Student: The target is a type II toxin-antitoxin system RelE/ParE family toxin from Gammaproteobacteria: LKQFDDSFWLLAENPDIGKACDEIRNGYRKFPQGSHVIFYRQIGSQNIEIIRILHKSMDVNPIFGA

The starting antibody Fv, numbered sequentially along each chain, is: VH: EVQLQQSGTVLARPGASVKMSCEASGYTFTDIAIHWVKQRPGQGLEWIGAIYLEDGDTSYIQKFKGKAKLTAVTSTTSVYMELSSLTNEDSAVYYCTLFDFRHLDAYWGQGTLVTVSA VL: EIVLTQSPVTLSVTPGDSVSLSCRASRDISGLLHWFQQTSHESPRLLIKYARILASGIPSRFSGSGSGTDFTLSINSVETEDFGMYFCQQVDNLPYTFGGGTKLEIK

The two are predicted to dock like this:
């Protein structure tokens, strides 16, 4: 979890740098980090919610119910 | 500080293969990928592929599938790129590079010069 | 594969001039773009990460802007050490392709 701390702060200050993934859920964004992907959404002007951190090999459909 | 040390200059004949190395040091994280980039003299940067040190997974741009092969020794932080069936078009400098997500910074090796001549 | 198109190919300027370099992506990559500088015979170095964040140790005369498909690297008051090649790279989707580069040269 510590390995993601700088990415969390980056995304909080710059919530629009991640790729929109509205096909999963409207408002969700994803940000690649190594072999993982951070899924997050903006909940305030400089506030984000970390939804999940998934390994790049995982199928997102079962996890997000699509 | 993170450092990438690459193996030395290679002189090769057409049709041969070359294997070059990249050794990473000075980092304190485990989830990294080593990327390889080609640069012909006077030309731009061309992404070749990447290898993820966690599981050895690889990715290649289509042009280099079957041309380049990336391998890693997970007990050390050494990665290798082998180029096969060399032609004059393979004469270039080859860089290894990594992005350190803990510090959000990029590091590049010094490059390996490959010269293919008859 | 995402294609990055940089323009101009060559930019000739006098030290002290301010310049802008363009990188355009063939599809929306949000802010997932890095800028690199390569001077004379050296390895590239990171200038701007994620379109607009200055990398460590990079002078404040460099800045970046843009999101989606259109990105700009700006140099305010070019200094003599700034001459060289500038490349953009997208980090949205593998393969992480580069633009063709812009050469910044002395007029």
């Amino acid at each position: 979890l510590k390995q993601f701390d700088d990415s969390f702060w980056l995304l909080a200050e710059n919530p629009d740098i991640g790729k929109a993934c509205d096909e999963i859920r409207n408002g969700y964004r994803k940000f690649p980090q190594g072999s993982h992907v951070i899924f997050y959404r903006q909940i305030g002007s400089q506030n984000i919610e970390i939804i999940r951190i998934l390994h790049k090999s995982m199928d997102v459909n079962p996890i997000f119910g699509a | 500080e993170v450092q990438l040390q690459q193996s030395g200059t290679v002189l090769a004949r057409p049709g041969a293969s070359v294997k070059m190395s990249c050794e990473a040091s000075g980092y304190t994280f485990t989830d990294i990928a080593i990327h390889w980039v080609k640069q012909r003299p006077g030309q731009g940067l061309e992404w070749i592929g990447a290898i993820y040190l966690e599981d050895g997974d690889t990715s290649y741009i289509q042009k280099f599938k079957g041309k380049a092969k990336l391998t890693a020794v997970t007990s050390t932080t050494s990665v290798y790129m082998e180029l096969s069936s060399l032609t004059n078009e393979d004469s270039a400098v080859y860089y290894c590079t990594l992005f350190d997500f803990r510090h959000l910074d990029a590091y590049w090796g010094q490059g390996t010069l490959v010269t293919v001549s008859a | 594969e995402i294609v990055l198109t940089q323009s101009p190919v060559t930019l000739s300027v006098t030290p002290g001039d301010s310049v802008s370099l363009s990188c355009r992506a063939s599809r929306d990559i949000s802010g997932l773009l890095h800028w690199f500088q390569q001077t004379s015979h050296e390895s590239p170095r990171l200038l701007i990460k994620y379109a607009r964040i200055l990398a460590s140790g990079i002078p404040s005369r460099f800045s970046g802007s843009g999101s989606g498909t259109d990105f700009t690297l700006s140099i305010n008051s070019v200094e003599t050490e700034d001459f060289g090649m500038y490349f953009c790279q997208q980090v949205d989707n593998l393969p992480y392709t580069f633009g063709g580069g812009t050469k910044l040269e002395i007029k």

Tutor: All structures and binding outcomes here are computed rather than measured.

Student: Suppose we change light Ser30 to Ile, in CDR-L1. What happens to binding?

Tutor: It is predicted to weaken greatly, so the starting design remains the baseline. Serine hydrogen-bonds to the backbone of target Gly18, in a loop. Isoleucine has no hydroxyl to do that, which may be why the variant cannot be placed reliably.

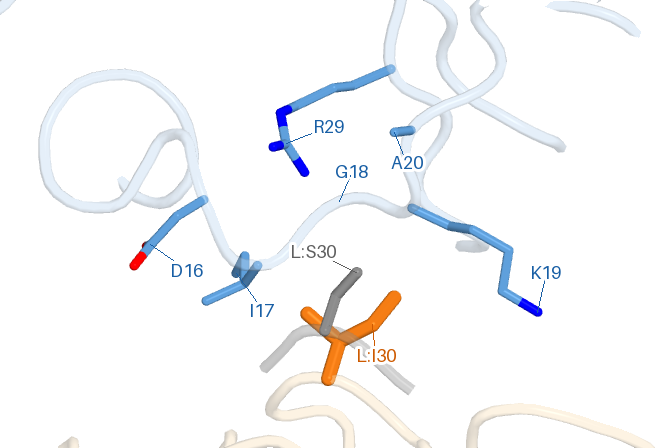
Light Ser30 to Ile near target Gly18, Lys19 and Ala20, with the old side chain gray, the new one orange and target residues blue. These views use one predicted model apiece and draw its polar contacts as dashes; the text follows the consensus of the predictions, so the two can differ.

Student: Does the light Tyr50 to Asp variant, in CDR-L2, bind less well than the baseline?

Tutor: Yes, far less well in the prediction. Tyrosine rests against target Leu10, Ile17 and Phe31, a hydrophobic patch that probably suits a small, charged side chain poorly. With aspartate, the binding geometry is uncertain.

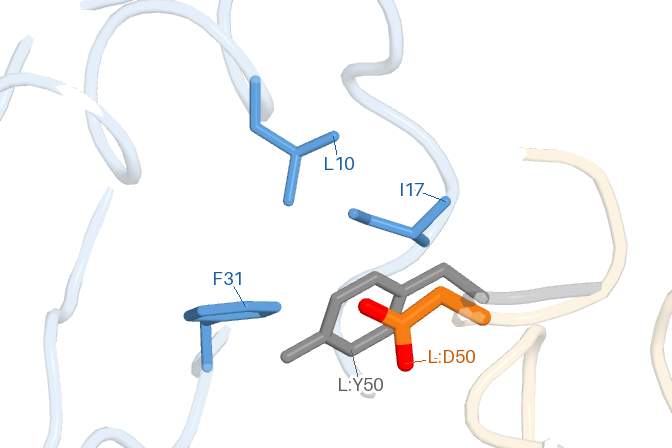
Light Tyr50 to Asp, overlaid on the baseline's pose, with target Leu10, Ile17 and Phe31.

Student: Would binding be better or worse after heavy Asp55 to Gln, in CDR-H2?

Tutor: Neither, it is expected to be similar, and the baseline stays. The salt bridge to target Lys56 gives way to a faint contact with target His55. Heavy Glu54 also loses its hydrogen bonds to target Ser35 and His55, and heavy Tyr52 its contact with Ser35. These interactions seem dispensable.

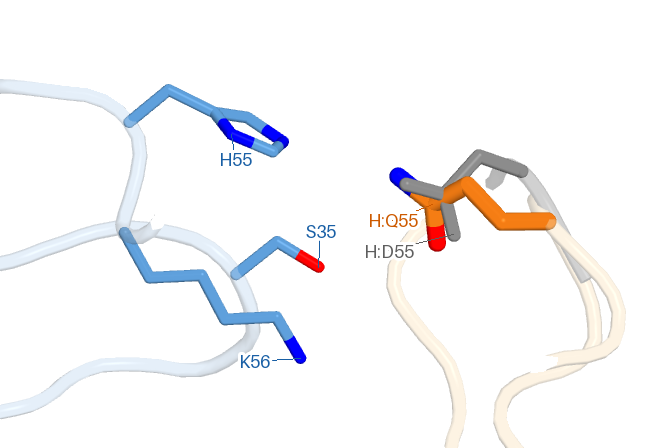
Heavy Asp55 to Gln, with target Ser35, His55 and Lys56.

Student: What if we change light Tyr50 to His?

Tutor: Predicted binding weakens, though less than with aspartate, and no dependable pose emerges. Histidine keeps a ring, but a smaller, more polar one that presumably covers target Leu10, Ile17 and Phe31 less well.

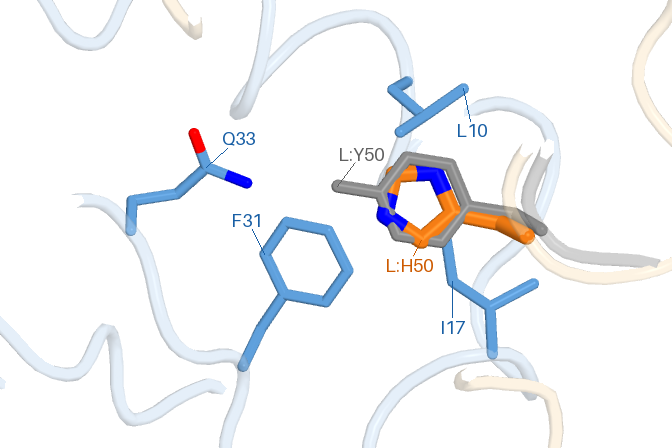
Light Tyr50 to His, with target Leu10, Ile17, Phe31 and Gln33.

Student: Does heavy Asp31 to Pro, in CDR-H1, reduce binding?

Tutor: Yes, the prediction is weaker. Aspartate lies against target Gly34 and Ser35, hydrogen-bonding to Ser35's backbone and side chain and to target His36. Proline's side chain cannot make those bonds and constrains the loop. Either could contribute, but the variant's placement is too uncertain to tell.

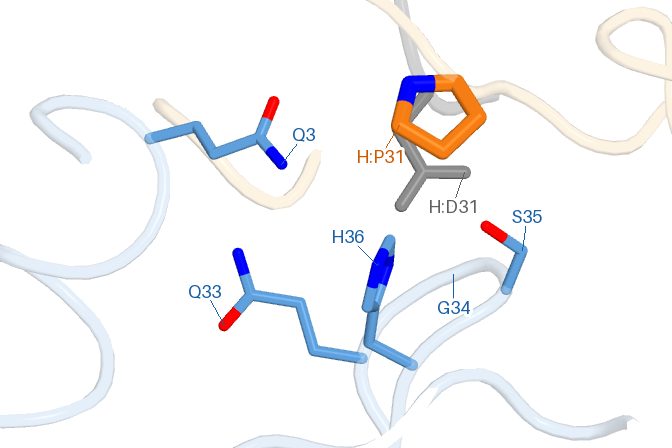
Heavy Asp31 to Pro, with target Gly34, Ser35 and His36.

Student: Is binding better or worse after light Ile29 to Leu, in CDR-L1?

Tutor: Better, as modelled, and this becomes the baseline. Isoleucine has no steady target contact, and leucine only grazes target Ile17 and Lys19. That hardly explains the gain, though the different branching might help position the neighboring loop residues.

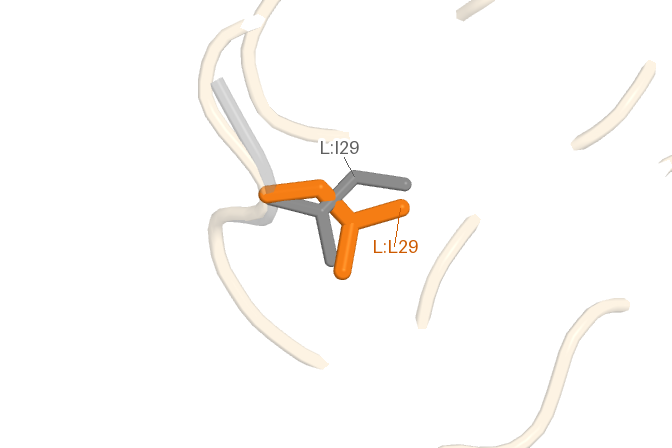
Light Ile29 to Leu, with no target residue near enough to be drawn.

Student: Suppose we change heavy Phe29 to Val, in CDR-H1. What happens?

Tutor: Probably little change in predicted binding, so phenylalanine stays. It brushes Gln3 in the target's helix, and valine makes fuller contact there. Closer contact does not automatically bring a benefit.

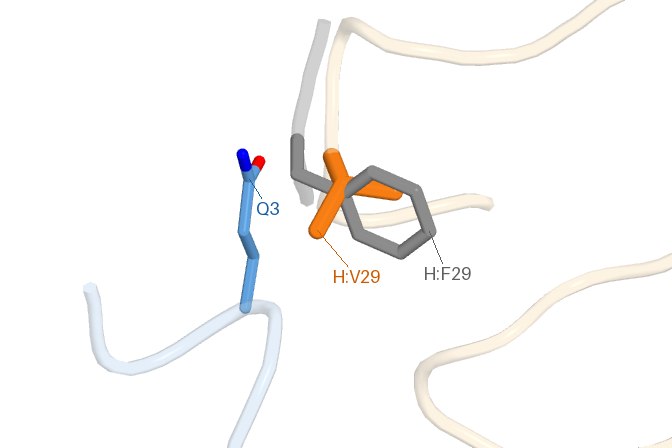
Heavy Phe29 to Val, with target Gln3.

Student: Does the heavy Tyr52 to Gln variant, in CDR-H2, bind less well?

Tutor: No, about as well by computation, and the baseline is unchanged. Tyrosine covers target Gly34, Ser35 and Lys56, while glutamine just reaches Ser35. Heavy Asp31, Glu54 and Asp57 lose polar links to target His36, Ser35 and Lys56, respectively. New contacts may compensate: heavy Phe101 with target Gly34, light Leu32 with target Lys19, and light Ile53 with target Leu10.

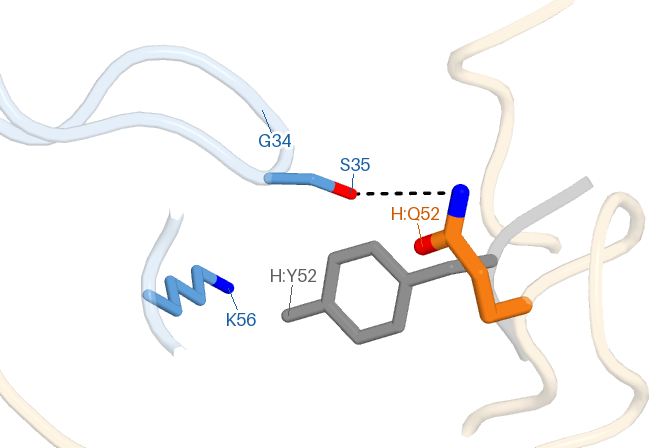
Heavy Tyr52 to Gln, with target Gly34, Ser35 and Lys56.

Student: Would binding be better or worse after light Leu32 to Tyr, in CDR-L1?

Tutor: Much worse, the prediction says. Leucine nestles against target Ile17, Phe31 and Pro32, where a loop meets a strand. Tyrosine may be too bulky for that space, although there is no trustworthy pose to confirm it.

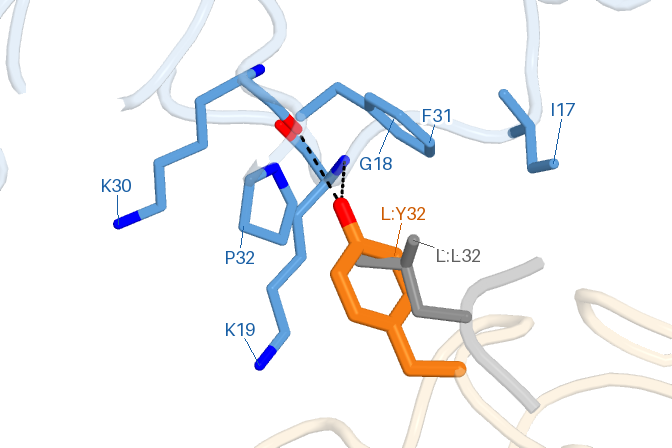
Light Leu32 to Tyr, with target Ile17, Lys19, Phe31 and Pro32.

Student: What happens if we change light Tyr50 to Thr?

Tutor: Expected binding falls sharply, and the complex is again poorly defined. Threonine is probably too short to span target Leu10, Ile17 and Phe31. Together with aspartate and histidine, it suggests that this patch needs a large, mostly nonpolar surface.

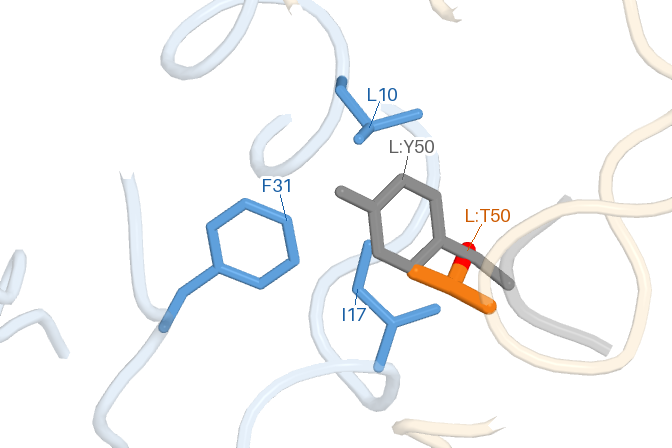
Light Tyr50 to Thr, with target Leu10, Ile17 and Phe31.

Student: Does the light Leu32 to Phe variant bind less well than the baseline?

Tutor: Yes, it is predicted to be far weaker. The ring keeps target Phe31 and Pro32 but trades Ile17 for Gly18 and Lys19. Light Asp28 and Ser30 lose their hydrogen bonds to target Lys19 and Gly18, and heavy Phe101 shifts from target Phe31 to Gly34. Since phenylalanine lacks tyrosine's hydroxyl, ring bulk looks like the shared problem.

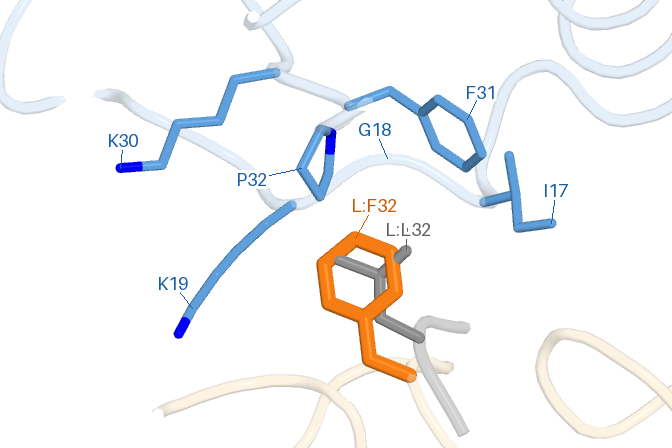
Light Leu32 to Phe, with target Ile17, Gly18, Lys19, Phe31 and Pro32.

Student: Is binding better or worse after light Ile53 to Leu, in CDR-L2?

Tutor: Better in the model, so it joins light Leu29 in the baseline. Isoleucine only skims target Leu10, Asn14 and Ile17, whereas leucine settles against Asn14. Branching farther from the backbone may give a snugger fit.

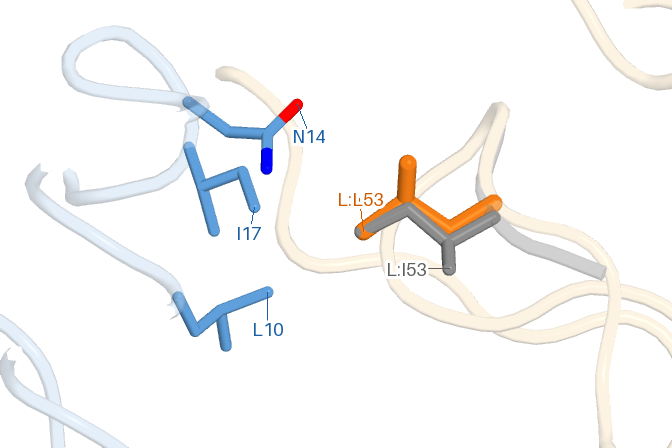
Light Ile53 to Leu, with target Leu10, Asn14 and Ile17.

Student: Suppose we change light Gly31 to Ala, in CDR-L1. What happens?

Tutor: Predicted binding drops greatly. The backbone-to-backbone hydrogen bond with target Ile17 survives, and the new methyl touches that residue. But light Leu32 loses contact with Ile17, and heavy Phe29 with target Lys2. The chains seem to approach so closely here that even a methyl disturbs the fit.

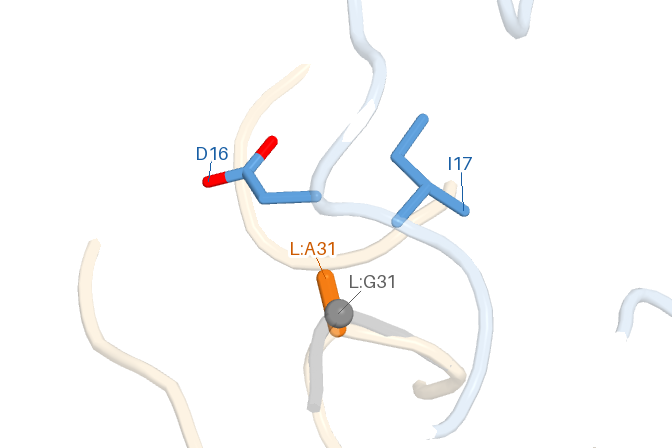
Light Gly31 to Ala, with target Asp16 and Ile17.

Student: Does heavy Phe101 to Leu, in CDR-H3, reduce binding?

Tutor: Yes, by a large predicted margin. Phenylalanine sits against target Phe31 and Gln33. Leucine keeps Phe31 but exchanges Gln33 for Gln3, adding a backbone hydrogen bond there. Heavy Asp31 loses its hold on target Gly34 and Ser35 and bonds to Gln33, while heavy Asp55 bonds to target His55. The new bonds apparently cannot compensate, so the ring may help keep the heavy chain aligned.

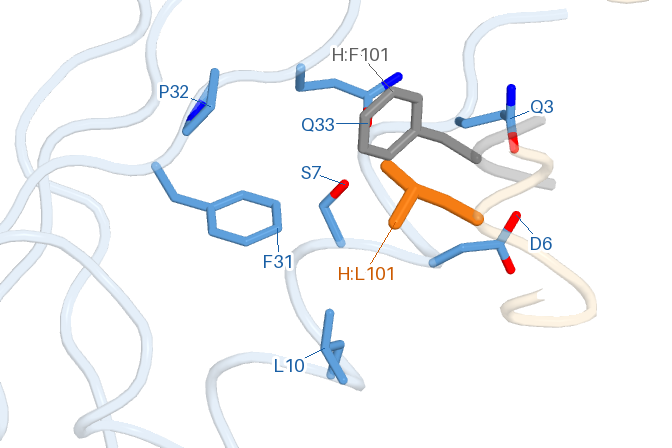
Heavy Phe101 to Leu, with target Gln3, Phe31 and Gln33.

Student: Would binding be better or worse after heavy His103 to Arg, in CDR-H3?

Tutor: Better, as computed, and the replacement enters the baseline. Neither residue contacts the target steadily. Elsewhere, light Ser30 gains a hydrogen bond to target Arg29, and light Asp28 loses some contact with target Lys19. The effect may be indirect; the contacts don't settle it.

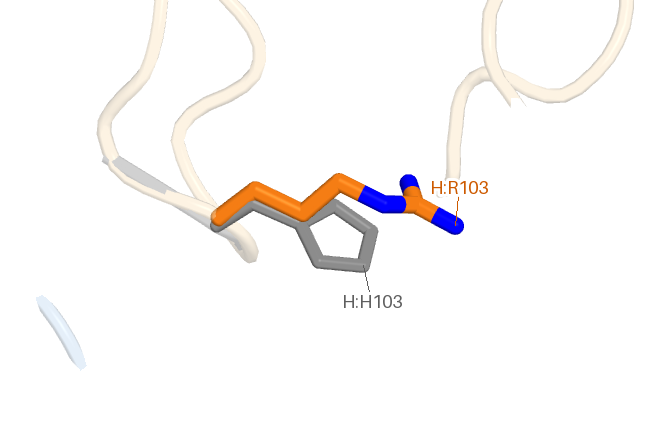
Heavy His103 to Arg, with no target residue near enough to be drawn.

Student: What if we change heavy Asp31 to Glu?

Tutor: Binding is expected to weaken greatly. Glutamate still hydrogen-bonds to target Ser35 and His36, and leans on His36, but loses the bond to Ser35's backbone and the close fit against Gly34 and Ser35. Heavy Phe29 also leaves target Gln3. With the proline result, this suggests that aspartate's exact reach and bonding matter, beyond its charge.

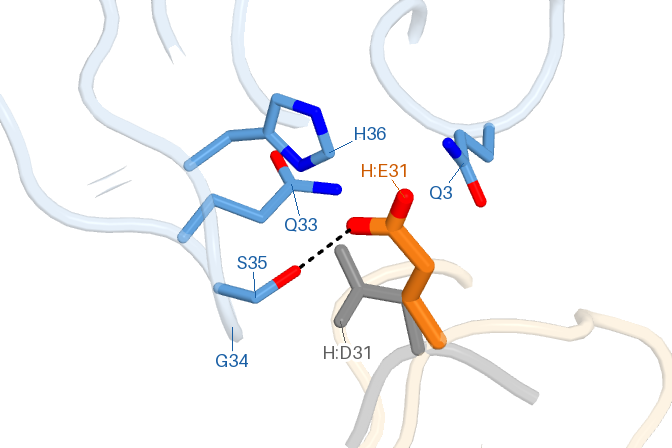
Heavy Asp31 to Glu, with target Gly34, Ser35 and His36.

Student: Which design is best overall?

Tutor: The one carrying light Ile29 to Leu, light Ile53 to Leu and heavy His103 to Arg. It has a confident modelled interface and is predicted to bind far better than the start: VH: EVQLQQSGTVLARPGASVKMSCEASGYTFTDIAIHWVKQRPGQGLEWIGAIYLEDGDTSYIQKFKGKAKLTAVTSTTSVYMELSSLTNEDSAVYYCTLFDFRRLDAYWGQGTLVTVSA VL: EIVLTQSPVTLSVTPGDSVSLSCRASRDLSGLLHWFQQTSHESPRLLIKYARLLASGIPSRFSGSGSGTDFTLSINSVETEDFGMYFCQQVDNLPYTFGGGTKLEIK

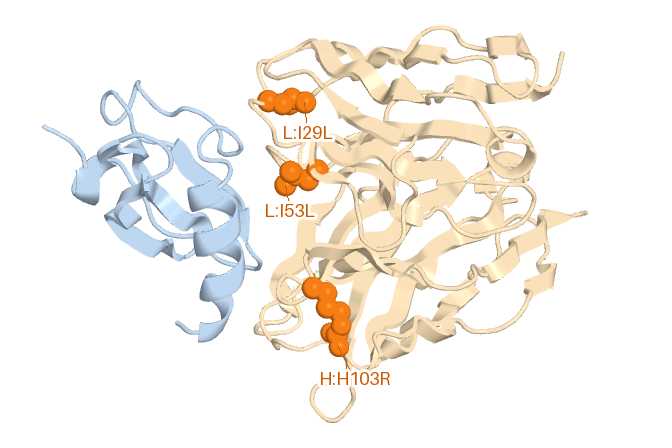
The final complex, with the target pale blue, the binder pale orange and the replaced side chains as orange spheres.

Student: What does this target want from a binder?

Tutor: The predictions favor hydrophobic cover around target Leu10, Ile17 and Phe31: tyrosine at light 50, leucine at light 32 and phenylalanine at heavy 101. Along the target's Ile17 to Ala20 loop, they favor glycine at light 31 and a small hydrogen-bonding serine at light 30. Target Gly34 to His36 suits the short aspartate at heavy 31. Leucines at light 29 and 53 and arginine at heavy 103 add predicted gains.

Salt bridges link light Arg52, light Asp92, heavy Asp57 and heavy Arg102 to target Asp16, Lys19, Lys56 and Asp6, respectively, though none of these binder positions is varied. Heavy 29, 52 and 55 each tolerate the replacement tried.

The predictions argue against added bulk at light 30 to 32, smaller or more polar residues at light 50, losing the ring at heavy 101, and lengthening or rigidifying heavy 31.